The target is the SIS domain of glutamine--fructose-6-phosphate aminotransferase [isomerizing] from Campylobacter jejuni subsp. jejuni serotype O:2.

Target sequence: VFDELNNEDLSQVDEITLCACGTSYHAAMASAYLFERIAKVKAKVEIASEFRYREAIIKKDSLFIVISQSGETADTLEALKIAKEQGAKTFAICNVDNSNIVRLAHLSLLTRAGIEKGVASTKAFATQVLTLWMLAIFMAQKRNL

Starting binder sequence: MTREEMRESFREMLPIAEELARAGPSDRDELIERLARLVFRAAGFEGGDPAGFVRVYREFFAQ

In silico complex, binder last:
């Protein structure tokens, strides 16, 4: 997974969409600023159900990141399908491996929540935020920022 | 997490994130741990182990 991430050409990404439901939406909200401030890429956050309902338009080759604890969230999976059909680069941030969302996305980053101690819901959220922040920093590195 | 808590945490975390983006291998471990600690604090995850993520993210940036 990390080897595949290094092989991706993220230097040309000019727009990021973070898409999720529930607590994962809050992780996306906590992280969007960092993509703009550190990676210098415009980032927006979408609620998956509203993305579907609006029949949202996604720019080809933009980065579409879904965040899901289980990887089985129906609205999030459908949003991912829509973005993929429109030619976005699709990444999944998931706490659980081997899910429908993980299998569908072009690349997935697992939060490694299994190495955490603490209450389960806070664990999932904190690790989602950390993973998103590390991705933003990685992008900044690859863009020589 | 409130907007105020997020803004305050972001201010503290941003310099560390910027430094990590530029860091070489010898400096990464400390920066990863510091950032994870701040993220977990901001998220209210008191039972977390930031040091446990050093290995995960060391390899992330070593690609």

All structures and outcomes here are computed predictions of the binding interface, not measurements.

## Candidate 1

Do the binder changes A17Q, I32F and Q63G weaken its interaction with the target?

Yes, the predicted interaction is far weaker than with the starting design, which remains the baseline. In the baseline, A17 in helix 1 rests on target I137, I32 in helix 2 grazes target M134, and terminal Q63 lies against target F2 and N6. Larger side chains may crowd the helices, but the candidate has no reliable pose to confirm it.

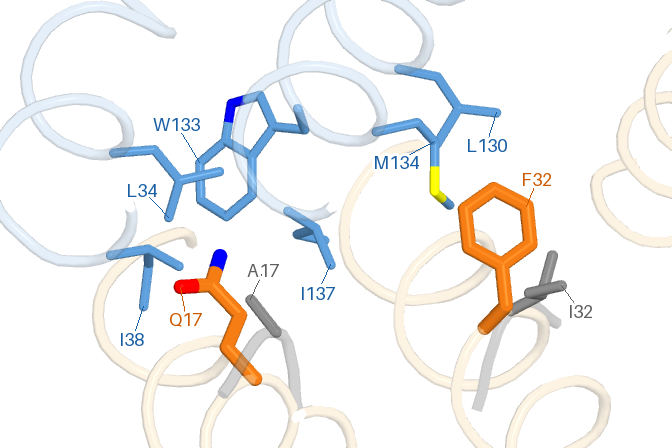
A17Q and I32F overlaid on the baseline pose near target W133, M134 and I137, with old side chains gray, new ones orange and target residues blue. Dashes in these pictures mark polar contacts in a single prediction; the text follows the consensus of the predictions, so the two can differ.

## Candidate 2

May I ask whether F40S, G48R and Y57D are bad news for binding?

Yes, they are very bad news in the prediction, which cannot place the binder confidently. Baseline F40 in helix 2 covers target E116, A126 and L130, while Y57 in helix 3 meets target L130 and M134 and hydrogen-bonds to T131. Small polar replacements probably leave this greasy patch uncovered. Loop residue G48 had little contact to lose.

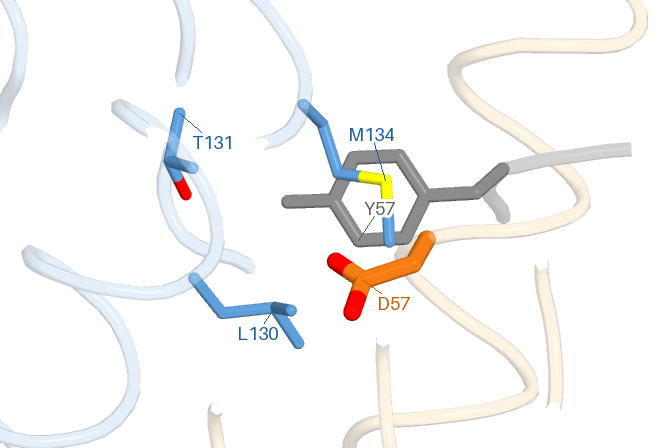
Y57D overlaid on the baseline pose beside target L130, T131 and M134.

## Candidate 3

What are L14R, A36F and F45E likely to do to binding?

They likely diminish it greatly, and the pose becomes uncertain. Baseline L14 in helix 1 touches target R37 and I38, and A36 in helix 2 sits against target L130. Loop residue F45 spans target E116, K117, T122, K123 and A126. Arginine near R37 and glutamate near E116 could meet repulsion, while phenylalanine may not fit in alanine's space.

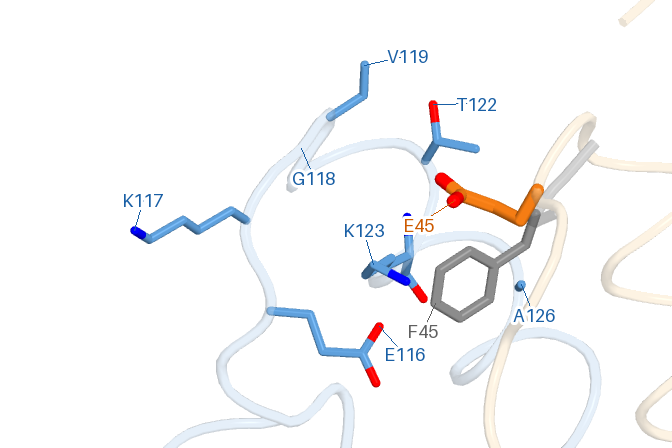
F45E near target E116, K117, T122, K123 and A126.

## Candidate 4

Do R22I, F40E and F60Y weaken the interaction?

Yes, the modelled interaction weakens sharply, leaving no trustworthy pose. R22 in helix 1 only skims target L145, but F60 in helix 3 nestles among target F2, L5, L109, M134, L135 and F138. A hydroxyl may be unwelcome there, as may a charge at binder position 40, beside target L130.

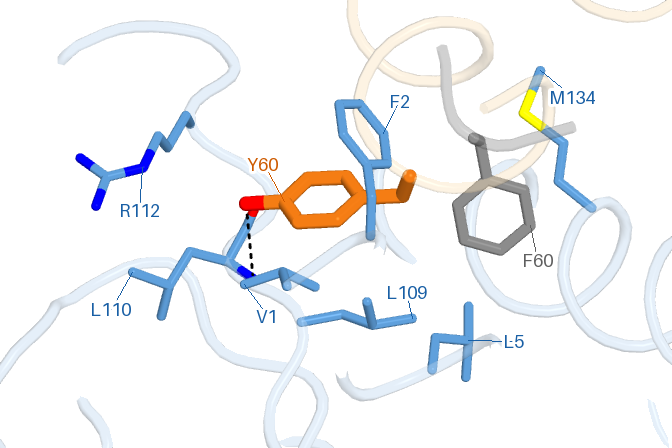
F60Y near target F2, L5, L109 and M134.

## Candidate 5

Are D49S and F61R bad news for binding?

Yes, the predicted loss is large, and the binder's placement is doubtful. Baseline loop residue D49 hydrogen-bonds to target E116 through backbone, which serine could in principle preserve. F61 in helix 3 lies on target M134, I137 and F138, so putting a charged arginine on that nonpolar surface is the likelier cause.

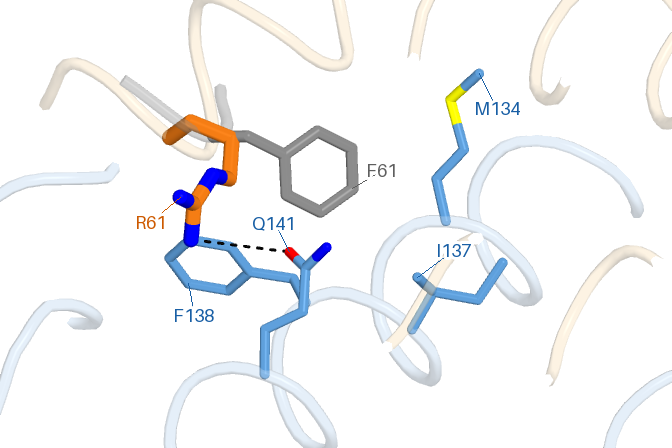
F61R beside target M134, I137, F138 and Q141.

## Candidate 6

What are F10P, I32K and F45H likely to do to binding?

They likely diminish it severely. F10 in helix 1 covers target Y33, L34 and W133, whereas proline makes no lasting contact and may distort the helix. H45 keeps only target K123 and A126. K32 does reach target M134, but binder F53 and Y57 both lose some packing.

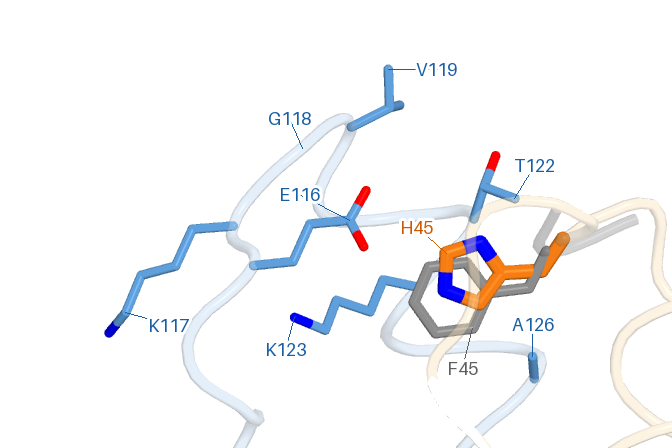
F45H near target E116, T122, K123 and A126.

## Candidate 7

Do L35D and A36G weaken the interaction?

Yes, it is predicted to be much weaker, with no dependable pose. In baseline helix 2, L35 leans on target W133 and M134, and A36 on target L130. Aspartate would bury a charge, while glycine removes a methyl group and tends to loosen helices.

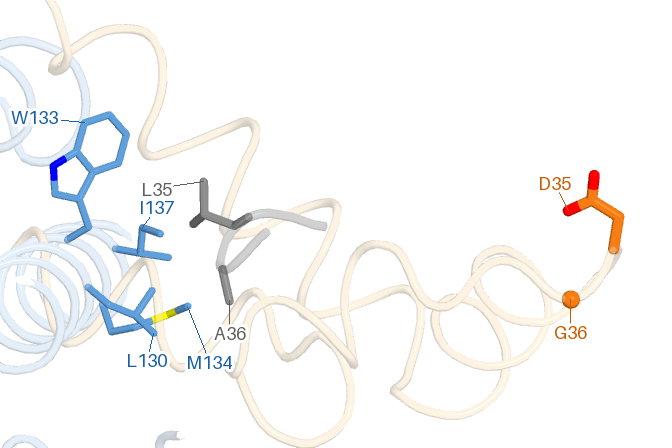
L35D and A36G overlaid on the baseline pose beside target L130, W133 and M134.

## Candidate 8

Might G47E and Y57H be bad news for binding?

Yes, computed binding falls steeply. Loop residue G47 brushes target K117, but glutamate finds no steady partner. H57 loses tyrosine's hydrogen bond to target T131 and its packing on L130, and hardly reaches M134. The shorter, more polar ring seems a poor fit.

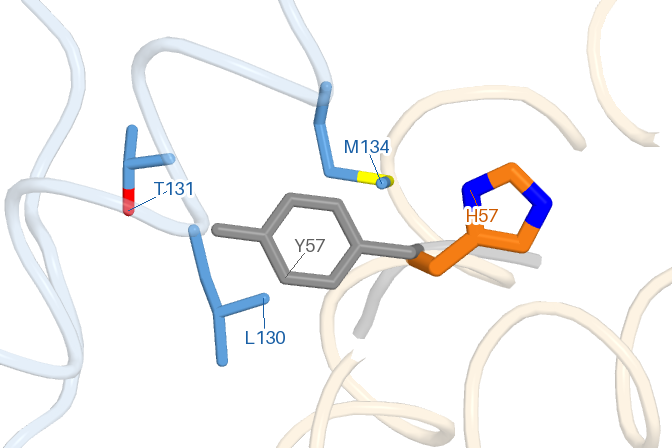
Y57H beside target L130, T131 and M134.

## Candidate 9

What are A21L, V56L and Q63N likely to do to binding?

They likely diminish it. L21 in helix 1 settles against target A140, Q141 and L145, improving on alanine's faint contact. However, L56 in helix 3 gives up valine's packing on target F2 and R112, and N63 loses target F2 and N6. These losses apparently outweigh the gain.

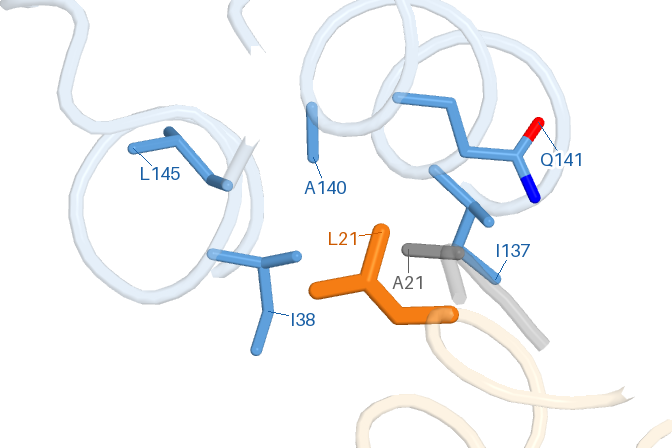
A21L near target I137, A140, Q141 and L145.

## Candidate 10

Do F10E and F45L weaken the interaction?

Yes, the predicted interaction weakens. E10 keeps target Y33 but loses L34 and W133, while L45 holds only target T122 and K123, perhaps for want of a broad ring. Binder A36 and F40 also slip off target L130, and new backbone hydrogen bonds to target Q141 do not appear to compensate.

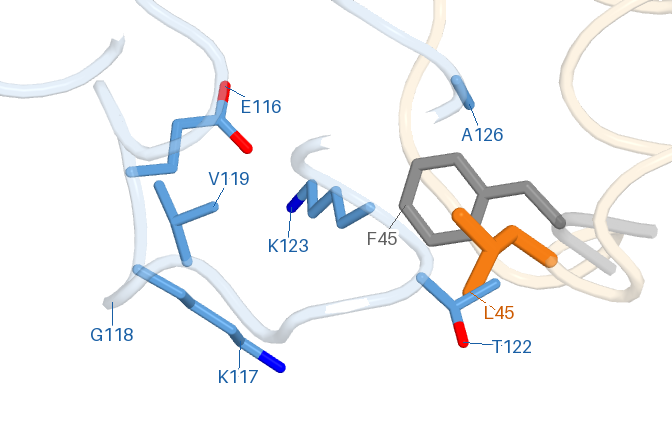
F45L near target E116, T122, K123 and A126.

## Candidate 11

Are A17L, V39M and D49E bad news for binding?

Yes, predicted binding is far poorer, and no pose is convincing. Baseline V39 in helix 2 fits against target V129 and L130, A17 against target I137, and D49 beside target E116. Each replacement is longer, so crowding is plausible, though no change can be singled out.

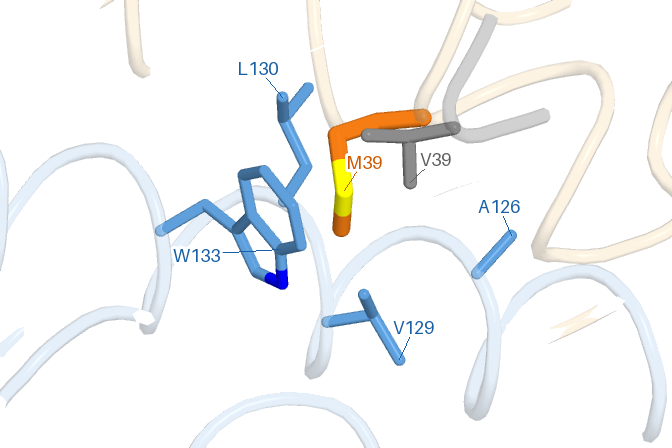
V39M overlaid on the baseline pose near target A126, V129, L130 and W133.

## Candidate 12

What are F10Y, F45K and Y57K likely to do to binding?

They likely diminish it drastically, leaving the pose unresolved. F10Y adds only a hydroxyl near target Y33. The lysines, however, replace rings with flexible, charged chains, one near target K117 and K123 and the other over nonpolar target L130 and M134.

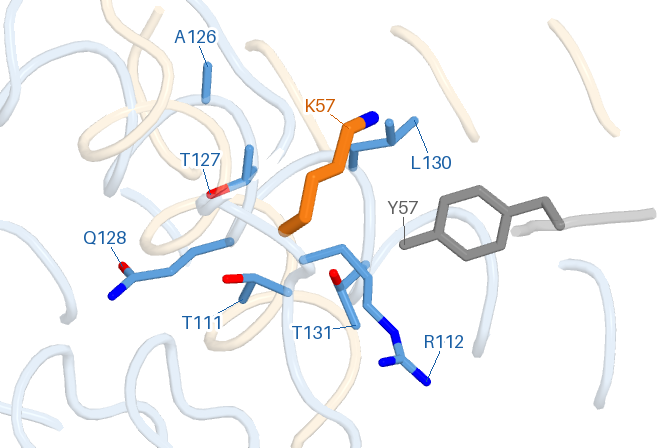
Y57K overlaid on the baseline pose near target T127, L130 and T131.

## Candidate 13

Do R22N and Y57K weaken the interaction?

Yes, the computed weakening is large, again without a reliable pose. Since baseline R22 scarcely meets target L145, suspicion falls on losing the Y57 ring and its hydrogen bond to target T131. The starting design is still the baseline.

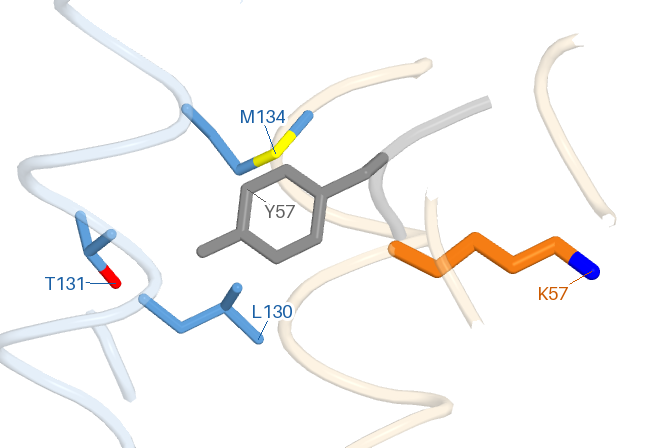
Y57K beside target L130, T131 and M134.

## Candidate 14

May I ask whether M1A, L35F and A43V are bad news for binding?

Yes, they are predicted to be very bad news. Terminal A1 loses methionine's contact with target F125. Yet F35 adds target L130 and I137 to leucine's partners, and V43 in helix 2 keeps target F125 and A126. Binder F53 leaves target R112, but the contacts do not explain so large a drop.

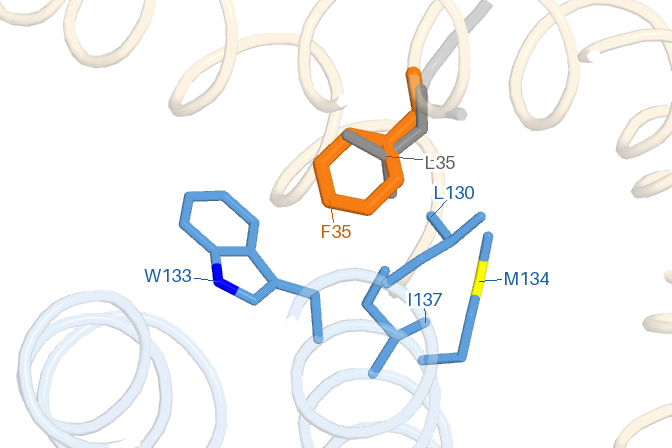
L35F among target L130, W133, M134 and I137.

## Candidate 15

What are F53Y and F60L likely to do to binding?

They likely enhance it, and both carry forward into a new baseline. In helix 3, Y53 keeps packing on target R112 and L130 and adds hydrogen bonds to E116 and the R112 backbone, suggesting that a hydroxyl suits this polar edge. The smaller L60 retains target F2, M134 and F138, and binder F61 gains a backbone hydrogen bond to target Q141. Neither change is tested alone.

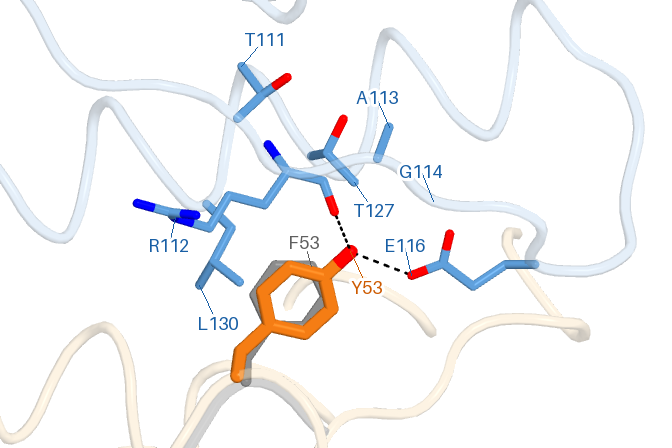
F53Y near target R112, E116 and L130.

## Candidate 16

Do F40N and F45W weaken the interaction?

Yes, it is modelled as far weaker than the new baseline's. N40 loses target L130 and only grazes A126. W45, though larger than phenylalanine, holds just target K123, so shape seems to matter more than size. Binder Y53 also loses its grip on target R112.

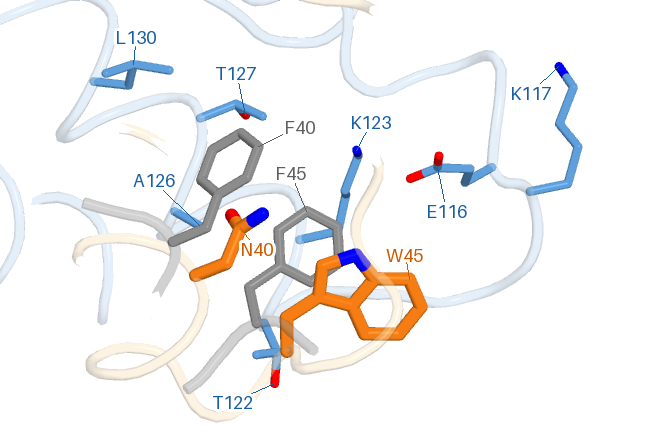
F45W and F40N near target K123, A126 and L130.

## Candidate 17

Are F10E, G24P and V39I bad news for binding?

No, they are good news in the prediction, and all join the baseline. I39 keeps target V129 and L130, and its extra carbon reaches W133. E10 leaves target W133 but hydrogen-bonds to Y33, while binder L14 trades target I38 for Y33 and W133. Loop residue P24 has no steady target contact. F10E also appears in the weaker candidate 10, without that hydrogen bond, so its value may depend on the accompanying changes.

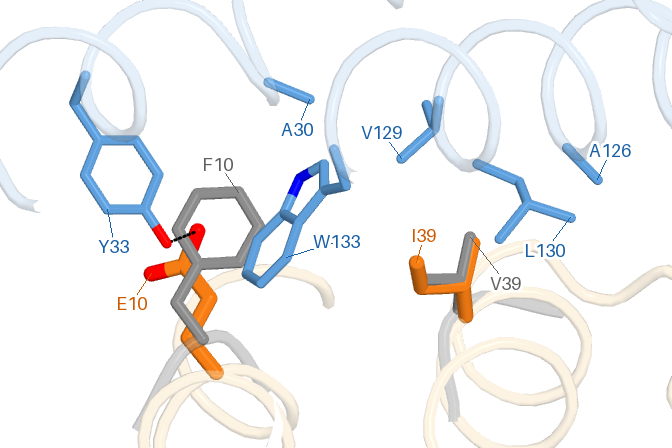
V39I and F10E near target Y33, V129, L130 and W133.

## Candidate 18

What are E10Q, L14F and Y53W likely to do to binding?

They likely diminish it, so the baseline stands. Q10 touches target W133 but gives up the hydrogen bond to Y33. W53 bonds to the backbone of target T111 instead of R112 and loses E116. F14 spreads onto target L34 and I38, but the extra packing seemingly cannot replace the lost polar contacts.

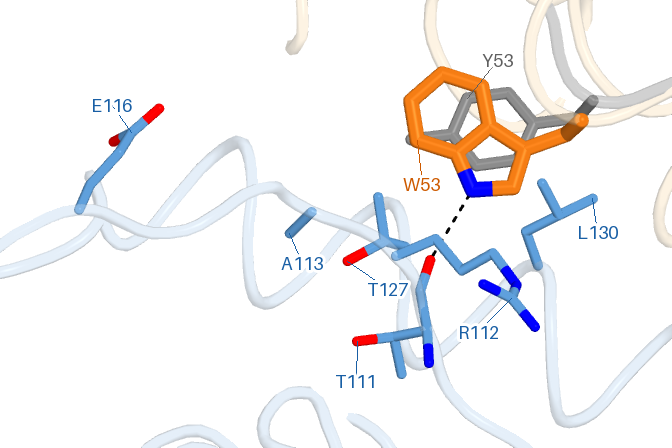
Y53W near target T111, R112, E116 and L130.

## Candidate 19

Do I39M and G47K weaken the interaction?

Yes, the predicted interaction weakens, and neither change is kept. M39 trades target W133 for A126, while K47 finds no stable contact. Binder M6, L14 and L20 also lose packing along helix 1. A compact, branched side chain may fit position 39 better than flexible methionine.

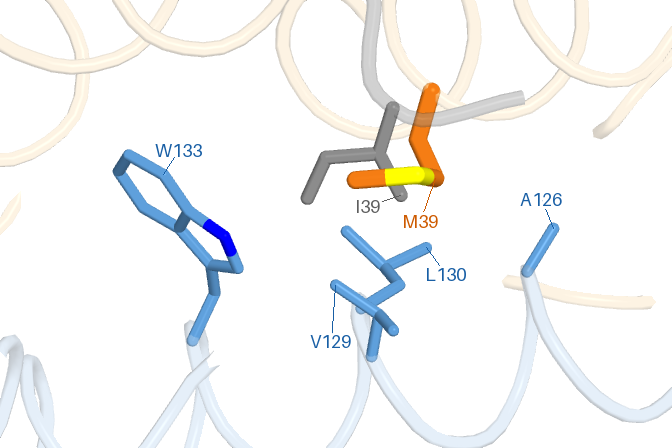
I39M near target A126, V129, L130 and W133.

## What the predictions favor

The best design is candidate 17, which carries F10E, G24P, V39I, F53Y and F60L. It has a confidently modelled interface and is predicted to bind far better than the starting design.

Final binder sequence: MTREEMRESEREMLPIAEELARAPPSDRDELIERLARLIFRAAGFEGGDPAGYVRVYRELFAQ

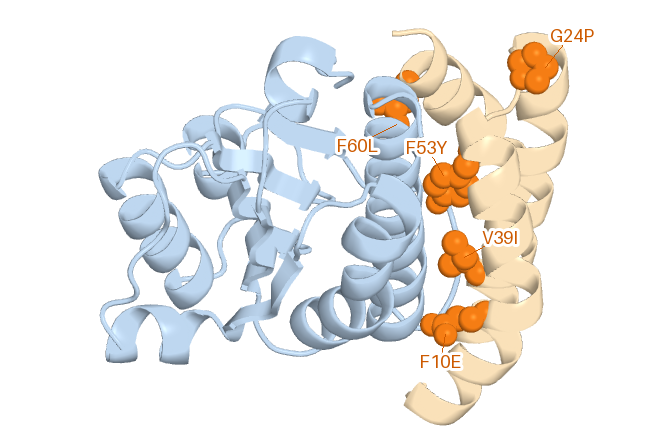
The final complex, with the target pale blue, the binder pale orange and side chains that differ from the start as orange spheres.

The predictions favor close-fitting nonpolar cover for the target helix bearing A126, V129, L130, W133, M134, I137 and F138. On the binder, that means small residues at 17 and 36, leucine at 35 and 60, isoleucine at 39, and phenylalanine at 40, 45 and 61.

They also favor polar groups with specific partners: binder Y57 with target T131, Y53 with target E116 and the R112 backbone, and, depending on context, E10 with target Y33.

Because changes come in groups, individual roles remain inferences. The patterns to avoid are charged or small polar residues on the nonpolar patch, proline or glycine at helical contact positions, replacement of F40, F45 or Y57, and bulk added merely to touch more of the target.